Mutations in an antibody Fv designed against a Nocardia thioredoxin

The target was thiol reductase thioredoxin from Nocardia arthritidis.

Target sequence: MSDLCPVRRWQPDRGWETDMALKSVTNQSFDFDVLASDMPVAVHFYADWSEPCTRIGPILEAIARDYGDQLGVVRLNIDQNPATAKKYGVVDVPTINVYRGGEVVKTIVGAKPKAAIERELSPFIDLP

Starting Fv: VH: QVQLQESGPGLVAPSQSLSITCTVSGFSLRNRSINWVRQPPGKGLEWLGMIYRLGKTAYNSALKSRLSISKDNSKSQVFLKMNSLHTDDTARYYCARDLNYLLLYWGQGTTLTVSS VL: DIVLTQSPASLSASVGETVTITCRASGNINNNLAWYQQKQGKSPQLLVYSASFLEDGVPSRFSGSGSGTQYSLKINSLQPEDFGSYYCQHNLGYPYTFGGGTKLEIK

Folding the sequences together gives this model.
Amino acid sequence: MSDLCPVRRWQPDRGWETDMALKSVTNQSFDFDVLASDMPVAVHFYADWSEPCTRIGPILEAIARDYGDQLGVVRLNIDQNPATAKKYGVVDVPTINVYRGGEVVKTIVGAKPKAAIERELSPFIDLP
Amino acid sequence: QVQLQESGPGLVAPSQSLSITCTVSGFSLRNRSINWVRQPPGKGLEWLGMIYRLGKTAYNSALKSRLSISKDNSKSQVFLKMNSLHTDDTARYYCARDLNYLLLYWGQGTTLTVSS
Amino acid sequence: DIVLTQSPASLSASVGETVTITCRASGNINNNLAWYQQKQGKSPQLLVYSASFLEDGVPSRFSGSGSGTQYSLKINSLQPEDFGSYYCQHNLGYPYTFGGGTKLEIK
């Protein structure tokens, strides 16, 4: 399986900016933002140091914009929030866990094409 | 159409209790979180708290001991209660619906005056 | 709790000018920052979310930027309808907090 890695540049006044629309969660906010939600919530576990060689961020941003009233979509930096990453056994990035009712109901590990991500998440989105 | 409308007593004496009601339409409280925000006259916005669709709450840390948020899904109403009122609690009180952690839909607000 | 410090507290400008409002957070909020506009006598309206993304219907003369603890709202080519108050707000965990606000007045 081959994944394309988008070219990114350091920008002095913006850092490593991809236009990341997704809300970030932390060890302290996770219970309220993810586990307490009755709407399913997809959590993108990521790390800055890996220079995301994936297209998962933009894919999830589009889903959050289109379906954010059916599926919550947030991101968690595993280096800044190691307790949560360890609690859920997240060892590889990118990883997406979907939470419903406080429990993991779907795990997607690794970089995957847009169509595969959408197929995996489609049970949580009420498509026409 | 999503709509939120606040109603309350208007004028209350110090040390008494406040109850403000947010009545919603165009969506179900079973499916959405509601936030409360206030604005004293001529001053900025202050987040008060929120209630999740299943009833879990979070509150402004400085006001937590005096605040309670509850709801009645069947009446499409959310209630803000505040005890031990001070004149500094004079403000316009808003309810707002959360959309993916953002305050997108706001009511018009209702004014509370706390005066002797 | 995260404290948001907005500056300036008030600002006078003419139609056609470009202005910048800043918001500094007491800790890293990881781009969990929104900007709201409040016109006199009206409820606040969302302009920008996640630091730099415009809400639908917001004119492109508005732009948000920043990261970490430092954030800005820029309004290019001010129009008469842009005068009012502006608030930053973080949504990194509870409690959420607002900045103190910036009142933008016509000169």

All structures were predicted, and each effect was computed by comparing modelled interfaces rather than measured.

Binding after the first step, H:R32->L with L:Y96->V, was predicted to be weaker (H: and L: mark the heavy and light chains, each numbered sequentially, and target residues have no prefix). H:R32 had formed a salt bridge with D69, which leucine cannot make, and L:Y96 had grazed K23 and D33. The variant could not be placed reliably on the target, and the starting design remained the reference, the best design so far.

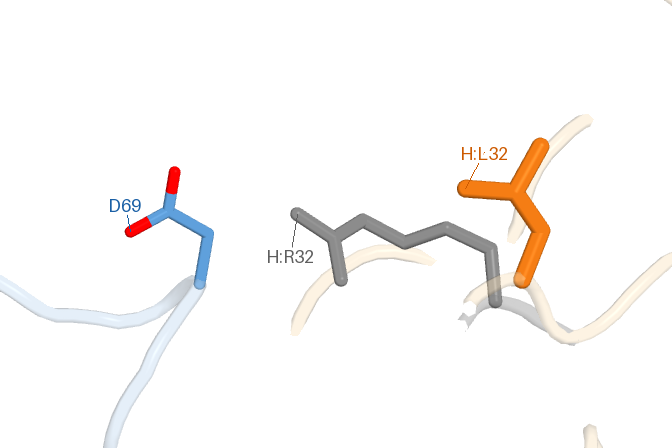
H:R32->L near D69, overlaid on the reference pose, with the old side chain gray, the new one orange and the target blue. Dashes in these pictures mark polar contacts in a single prediction; some don't hold up in repeat predictions, and the text doesn't count them.

The variant combining H:N100->D and L:D56->E lost much of its predicted affinity and was discarded. H:N100 had lightly touched A64, G68, G72 and V73, as L:D56 had R65. No dependable pose emerged. A carboxylate may be poorly accommodated against the uncharged patch around H:N100, although the two mutations were not separated.

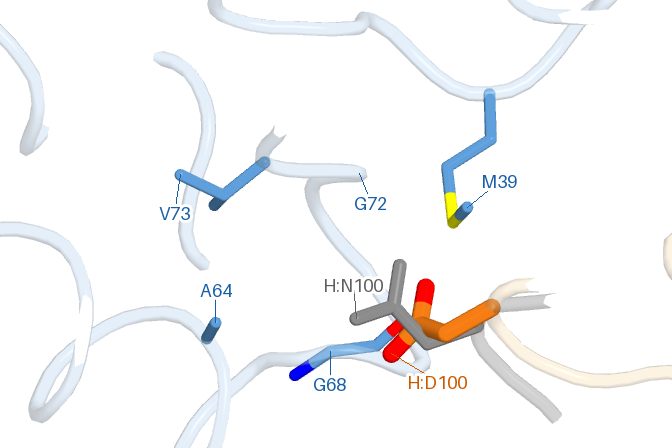
H:N100->D overlaid on the reference pose, near A64, G68, G72 and V73.

With H:R53->K in place, the Fv was expected to bind about as before, and the reference was unchanged. Arginine had rested against D38 and hydrogen-bonded to its backbone. Lysine kept the positive charge, lay against D38 and M39, and bonded to D38 through its own backbone.

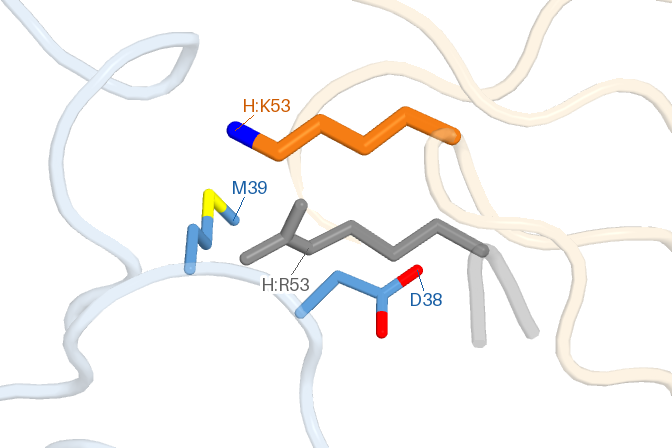
H:R53->K beside D38 and M39.

Predicted binding after H:R53->N was stronger, and this variant became the reference. Asparagine only brushed D38 and M39, giving up the hydrogen bond and packing of arginine, so its own contacts did not explain the gain. Since lysine had made little difference, a short, neutral side chain may have let CDR-H2 settle better than a long, positive one.

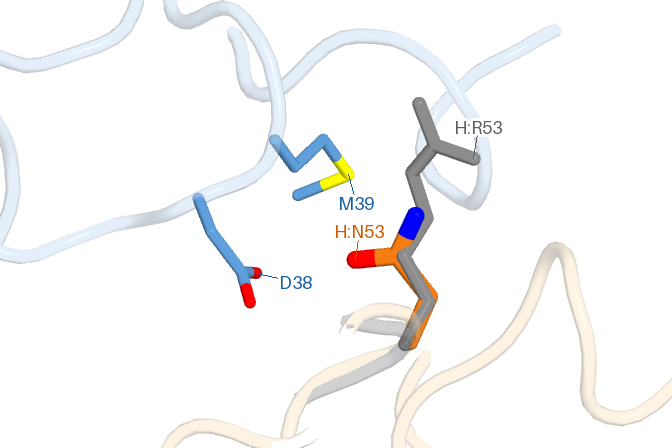
H:R53->N beside D38 and M39, with the earlier Fv overlaid on the variant's pose.

The H:Y52->R and H:N100->R variant lost affinity in the model and was not kept. H:R52 retained the tyrosine's contact with S37 and added packing on F32 and a hydrogen bond to its backbone. However, H:R100 merely skimmed A64 and G68, whereas asparagine had by now packed against G68 and bonded to the V73 backbone. H:N53 gained contact with D38, but L:L92 left S29 and L:G93 lost its backbone bond to D33.

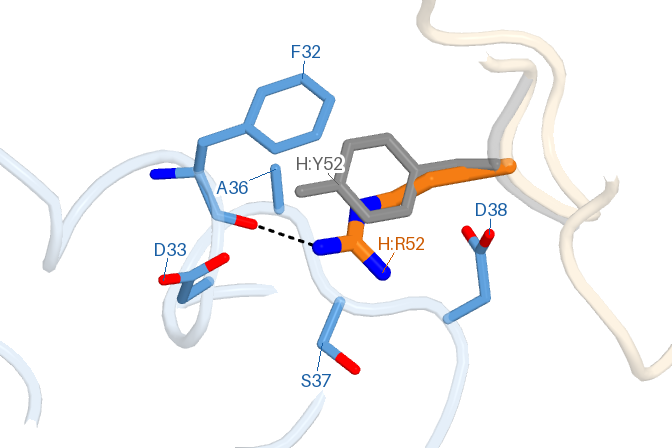
H:Y52->R near F32, A36 and S37, with the earlier Fv overlaid on the variant's pose.

Once H:K56->L and H:Y101->W were introduced, the Fv was predicted to bind far more loosely, and both were dropped. H:K56 had contacted A36 and bonded to its backbone, while H:Y101 had lain against K23 and V74 and bonded to the D33 backbone. Removing the lysine amine and tyrosine hydroxyl plausibly cost both bonds, but the new pose was too uncertain to confirm this.

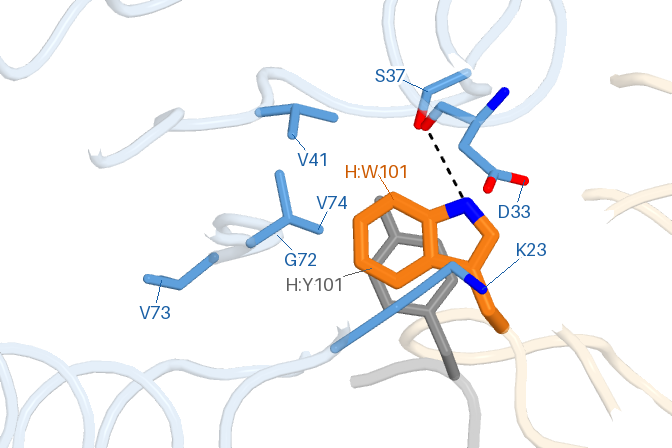
H:Y101->W among K23, D33, V41 and V74.

Computed binding after H:R97->E with H:L99->H was about the same, so the reference stood. Glutamate replaced a salt bridge to D69 with a nearby like charge. Histidine kept leucine's contact with G68 and added hydrogen bonds to the A64 and R65 backbones, and H:N100 gained a backbone-to-backbone bond with G68. These additions may have offset the repulsion.

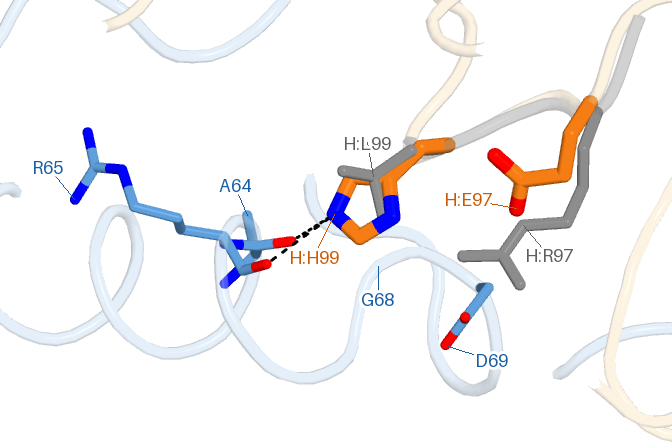
H:L99->H and H:R97->E near A64, R65, G68 and D69.

The H:L99->D and L:E55->A variant suffered a large loss of predicted affinity and was set aside. H:L99 had packed against G68, and L:E55 had formed a salt bridge with R65. No reliable pose was obtained, but alanine cannot keep that bridge, and aspartate would probably place a negative charge near D69.

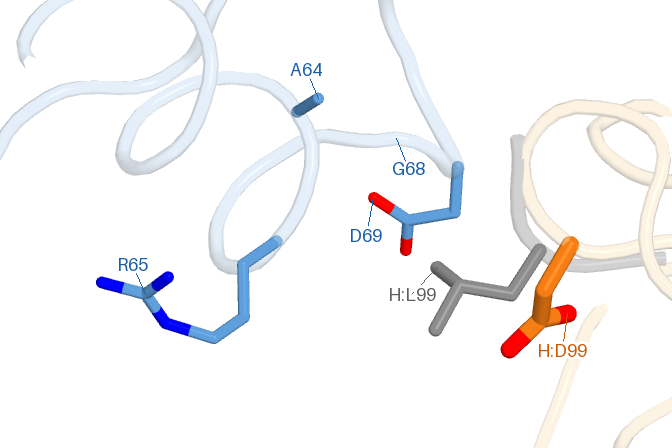
H:L99->D near A64, R65, G68 and D69.

With H:N53->R and L:F53->K installed, the Fv was expected to bind more loosely, and neither was retained. L:F53 had covered D19, M20 and A21, whereas lysine found no stable contact. The restored arginine grazed only M39, where asparagine had also brushed D38, and H:Y52 lost contact with S37. The reversion undid an earlier gain, so the cost of removing the aromatic ring remained unclear.

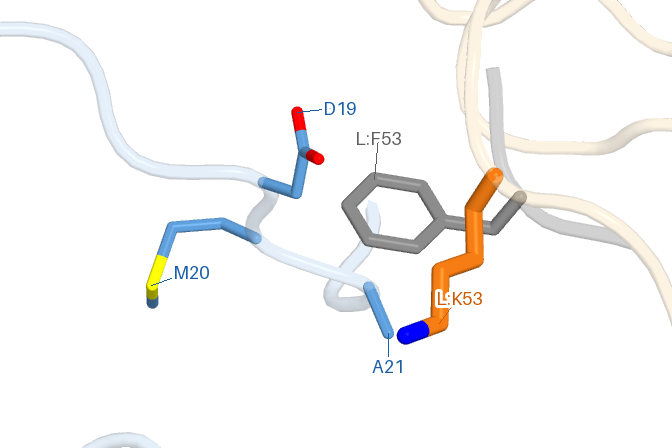
L:F53->K beside D19, M20 and A21.

Binding after H:D98->W with L:S50->A was predicted to be far stronger, and both mutations entered the reference. Tryptophan, like aspartate, made only marginal contact with D69. Alanine stayed against A21 but gave up serine's hydrogen bond to its backbone. The new contacts arose in CDR-H2, where the H:N53 and H:G55 backbones bonded to D38 and H:N53 packed against M39. Removing a negative charge near D69 may have helped the Fv seat itself, but the step isolated neither mutation.

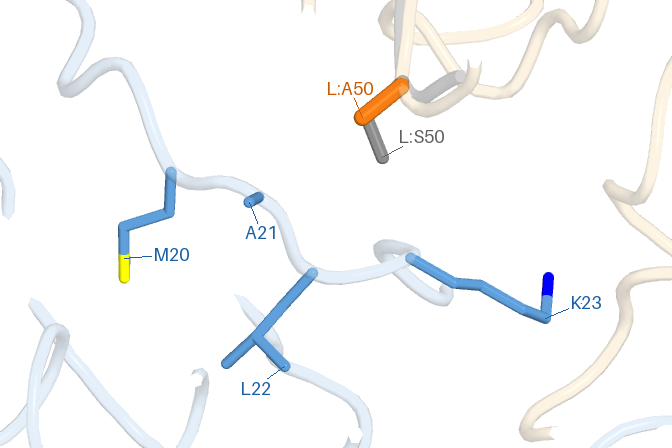
L:S50->A beside M20, A21, L22 and K23.

The H:Y101->N and L:F53->I variant was computed to lose a great deal of affinity and was rejected. Tyrosine had contacted K23 and V74 while bonding to the D33 backbone, and phenylalanine had covered M20 and A21. The smaller replacements probably lacked the reach and flat surface of these rings, although the variant's placement was too uncertain to show its contacts.

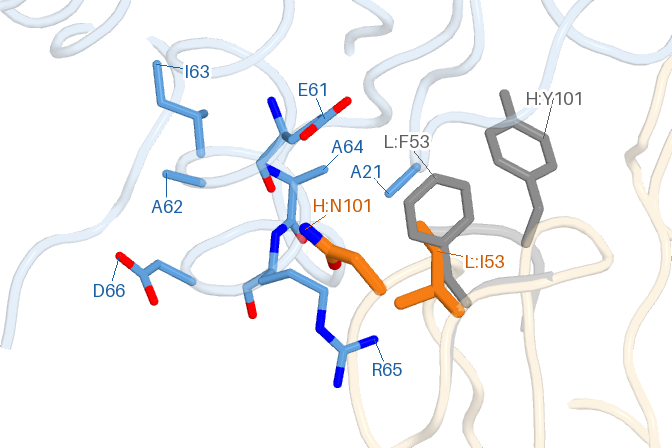
H:Y101->N and L:F53->I overlaid on the reference pose, with A21 and the stretch from E61 to D66.

Once it carried H:Y52->G and H:Y101->W, the modelled Fv bound far more loosely, and the reference was kept. Glycine scarcely reached D38, where H:Y52 had packed against both S37 and D38. H:W101 spread over K23, D33, V41, G72 and V74 but lacked tyrosine's bond to the D33 backbone. Hydrogen bonds from H:K56 to A36 and from L:N30 and L:N32 to S24 also disappeared, suggesting that the pair had unsettled both chains.

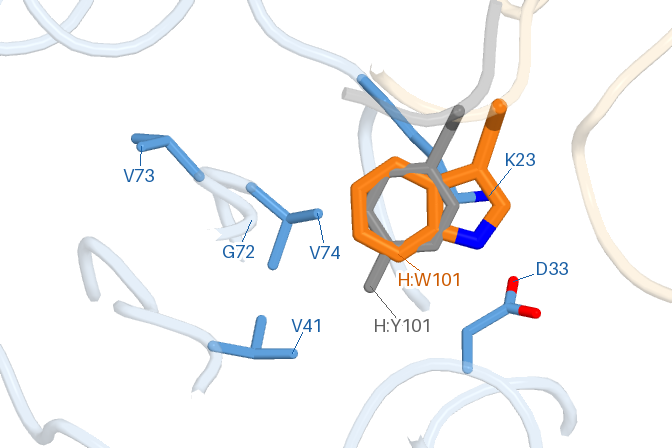
H:Y101->W among K23, D33, V41, G72 and V74.

Predicted binding after H:L54->K with L:G93->L was far weaker, and the pair was discarded. Lysine preserved leucine's packing and backbone bond with D38. L:L93 contacted Q28 and S29 but lost the backbone bond that glycine had made to D33. Elsewhere, L:S67 reached R14, L:L92 exchanged its S29 contact for a backbone bond to K23, and H:N53 lost its hold on D38 and M39. The added bulk in CDR-L3 may have shifted the Fv.

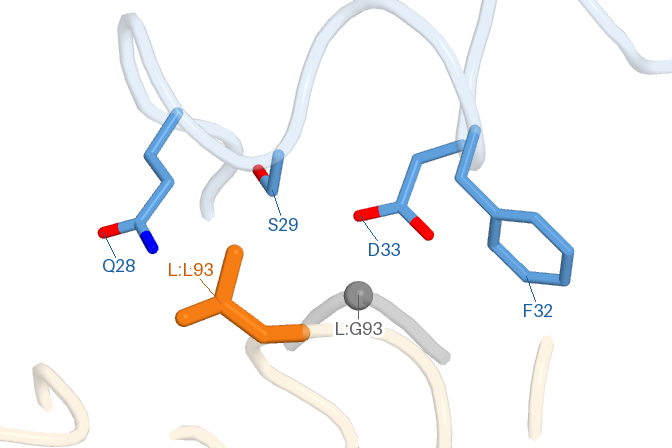
L:G93->L near Q28, S29, F32 and D33.

The L:Y94->Q variant roughly kept its predicted affinity and did not replace the reference. Tyrosine had packed against F32, whereas glutamine only skirted F32 and D33. That aromatic contact therefore appeared dispensable, perhaps because L:Y96 and H:A58 also met F32.

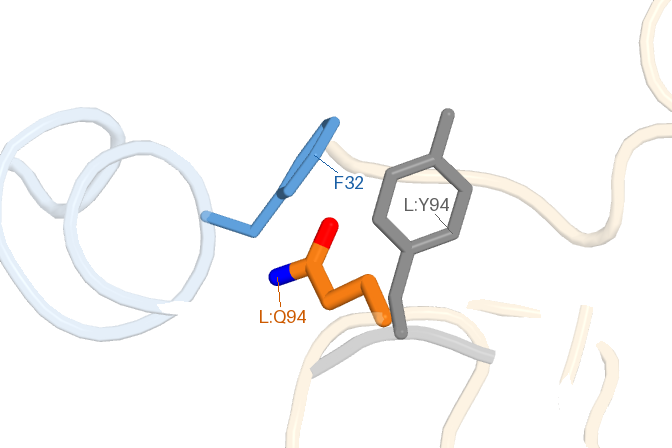
L:Y94->Q beside F32.

With H:Y52->L and L:Y96->N in place, the Fv was expected to bind far more loosely, and neither was carried forward. Leucine kept the contact with D38 but not that with S37. Asparagine made no lasting contact, whereas L:Y96 had packed against F32 and hydrogen-bonded to D33. Although H:W98 reached M39, H:N53 lost its D38 bond and M39 packing, and H:N100 no longer packed against V73. The shorter side chains probably could not span the gaps that the tyrosines had filled.

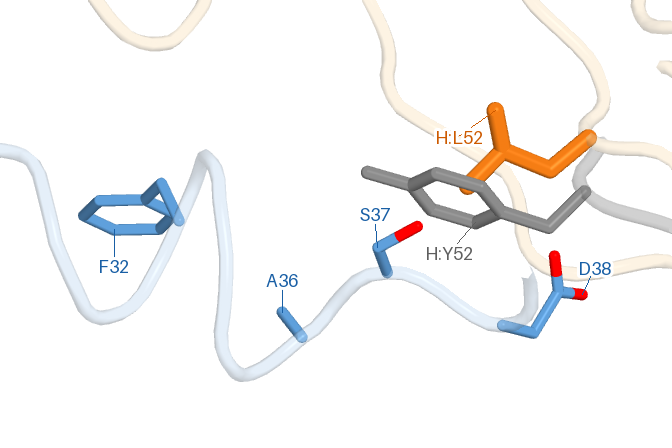
H:Y52->L near F32, A36, S37 and D38.

Binding after H:A58->V with L:A50->V was computed to be stronger, and this variant became the reference. H:V58 contacted F32 as alanine had, and L:V50 extended its packing from A21 to L22. H:R30 also gained a salt bridge with D126, and H:R97 packed against D69. Slightly larger nonpolar side chains may have filled the interface better, though the share of each valine was unresolved.

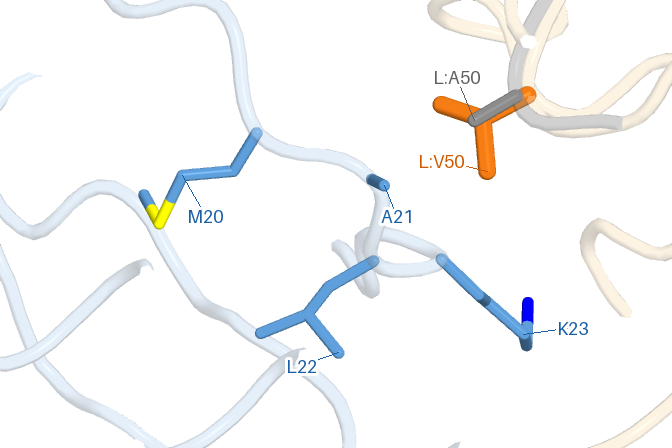
L:A50->V beside M20, A21, L22 and K23.

The H:R30->E and H:S33->R variant lost much of its modelled affinity and was not kept. Glutamate gave up the salt bridge with D126 and found no steady partner. H:R33 bonded to S37 and formed a salt bridge with D38, where serine had only brushed M39 and D69. However, H:N31 lost its hydrogen bonds to Q70 and D126, and H:R32 came away from Q70. The new bridge apparently did not compensate for this loosening of CDR-H1.

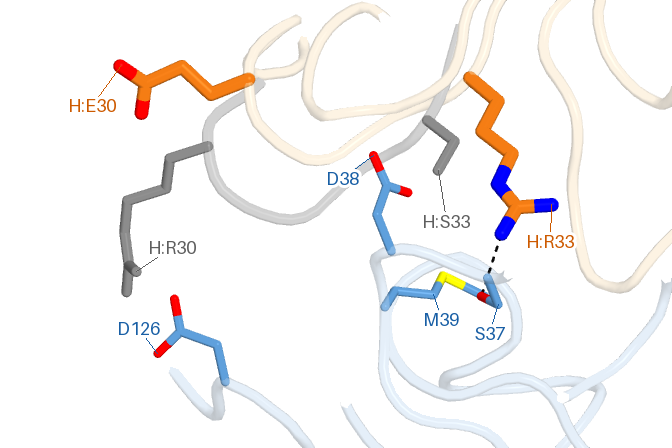
H:S33->R and H:R30->E with S37, D38, M39 and D126.

The best design overall carried H:R53->N, H:A58->V, H:D98->W and L:S50->V, the last reached by way of alanine. Its interface was modelled with confidence, and its predicted binding was far stronger than that of the starting Fv.

Final Fv: VH: QVQLQESGPGLVAPSQSLSITCTVSGFSLRNRSINWVRQPPGKGLEWLGMIYNLGKTVYNSALKSRLSISKDNSKSQVFLKMNSLHTDDTARYYCARWLNYLLLYWGQGTTLTVSS VL: DIVLTQSPASLSASVGETVTITCRASGNINNNLAWYQQKQGKSPQLLVYVASFLEDGVPSRFSGSGSGTQYSLKINSLQPEDFGSYYCQHNLGYPYTFGGGTKLEIK

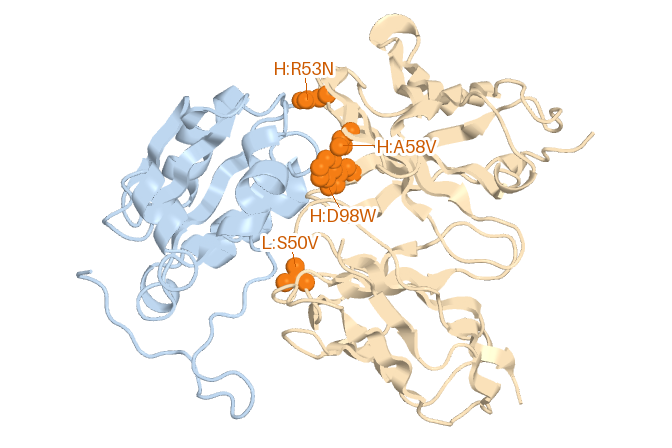
The final complex, with the target pale blue, the Fv pale orange and the side chains that differ from the start as orange spheres.

Taken together, the predictions favored aromatic and compact nonpolar side chains supported by backbone hydrogen bonds. H:Y101 packed against K23 and V74 while bonding to the D33 backbone, L:Y96 engaged F32 and D33, H:Y52 covered S37 and D38, and L:F53 covered M20 and A21. Every variant lacking one of these rings fared worse, though always with a second mutation present, whereas L:Y94 tolerated glutamine. The valines H:V58, on F32, and L:V50, on A21 and L22, were favored as a pair.

Among polar residues, the predictions favored the short, neutral H:N53, the only gain traced to a single mutation, in a loop that held D38 through its backbone. They also favored designs that kept H:K56 and H:N100 bonded to the target backbone, with H:R30 opposite D126, H:R32 opposite D69 and L:E55 opposite R65. On the less direct evidence of paired mutations, the features to avoid were acidic residues at H:30 and at H:98 through H:100, arginine at H:100, tryptophan or asparagine at H:101, and a bulky replacement for L:G93. New local contacts generally did not improve predicted binding when established hydrogen bonds were lost elsewhere.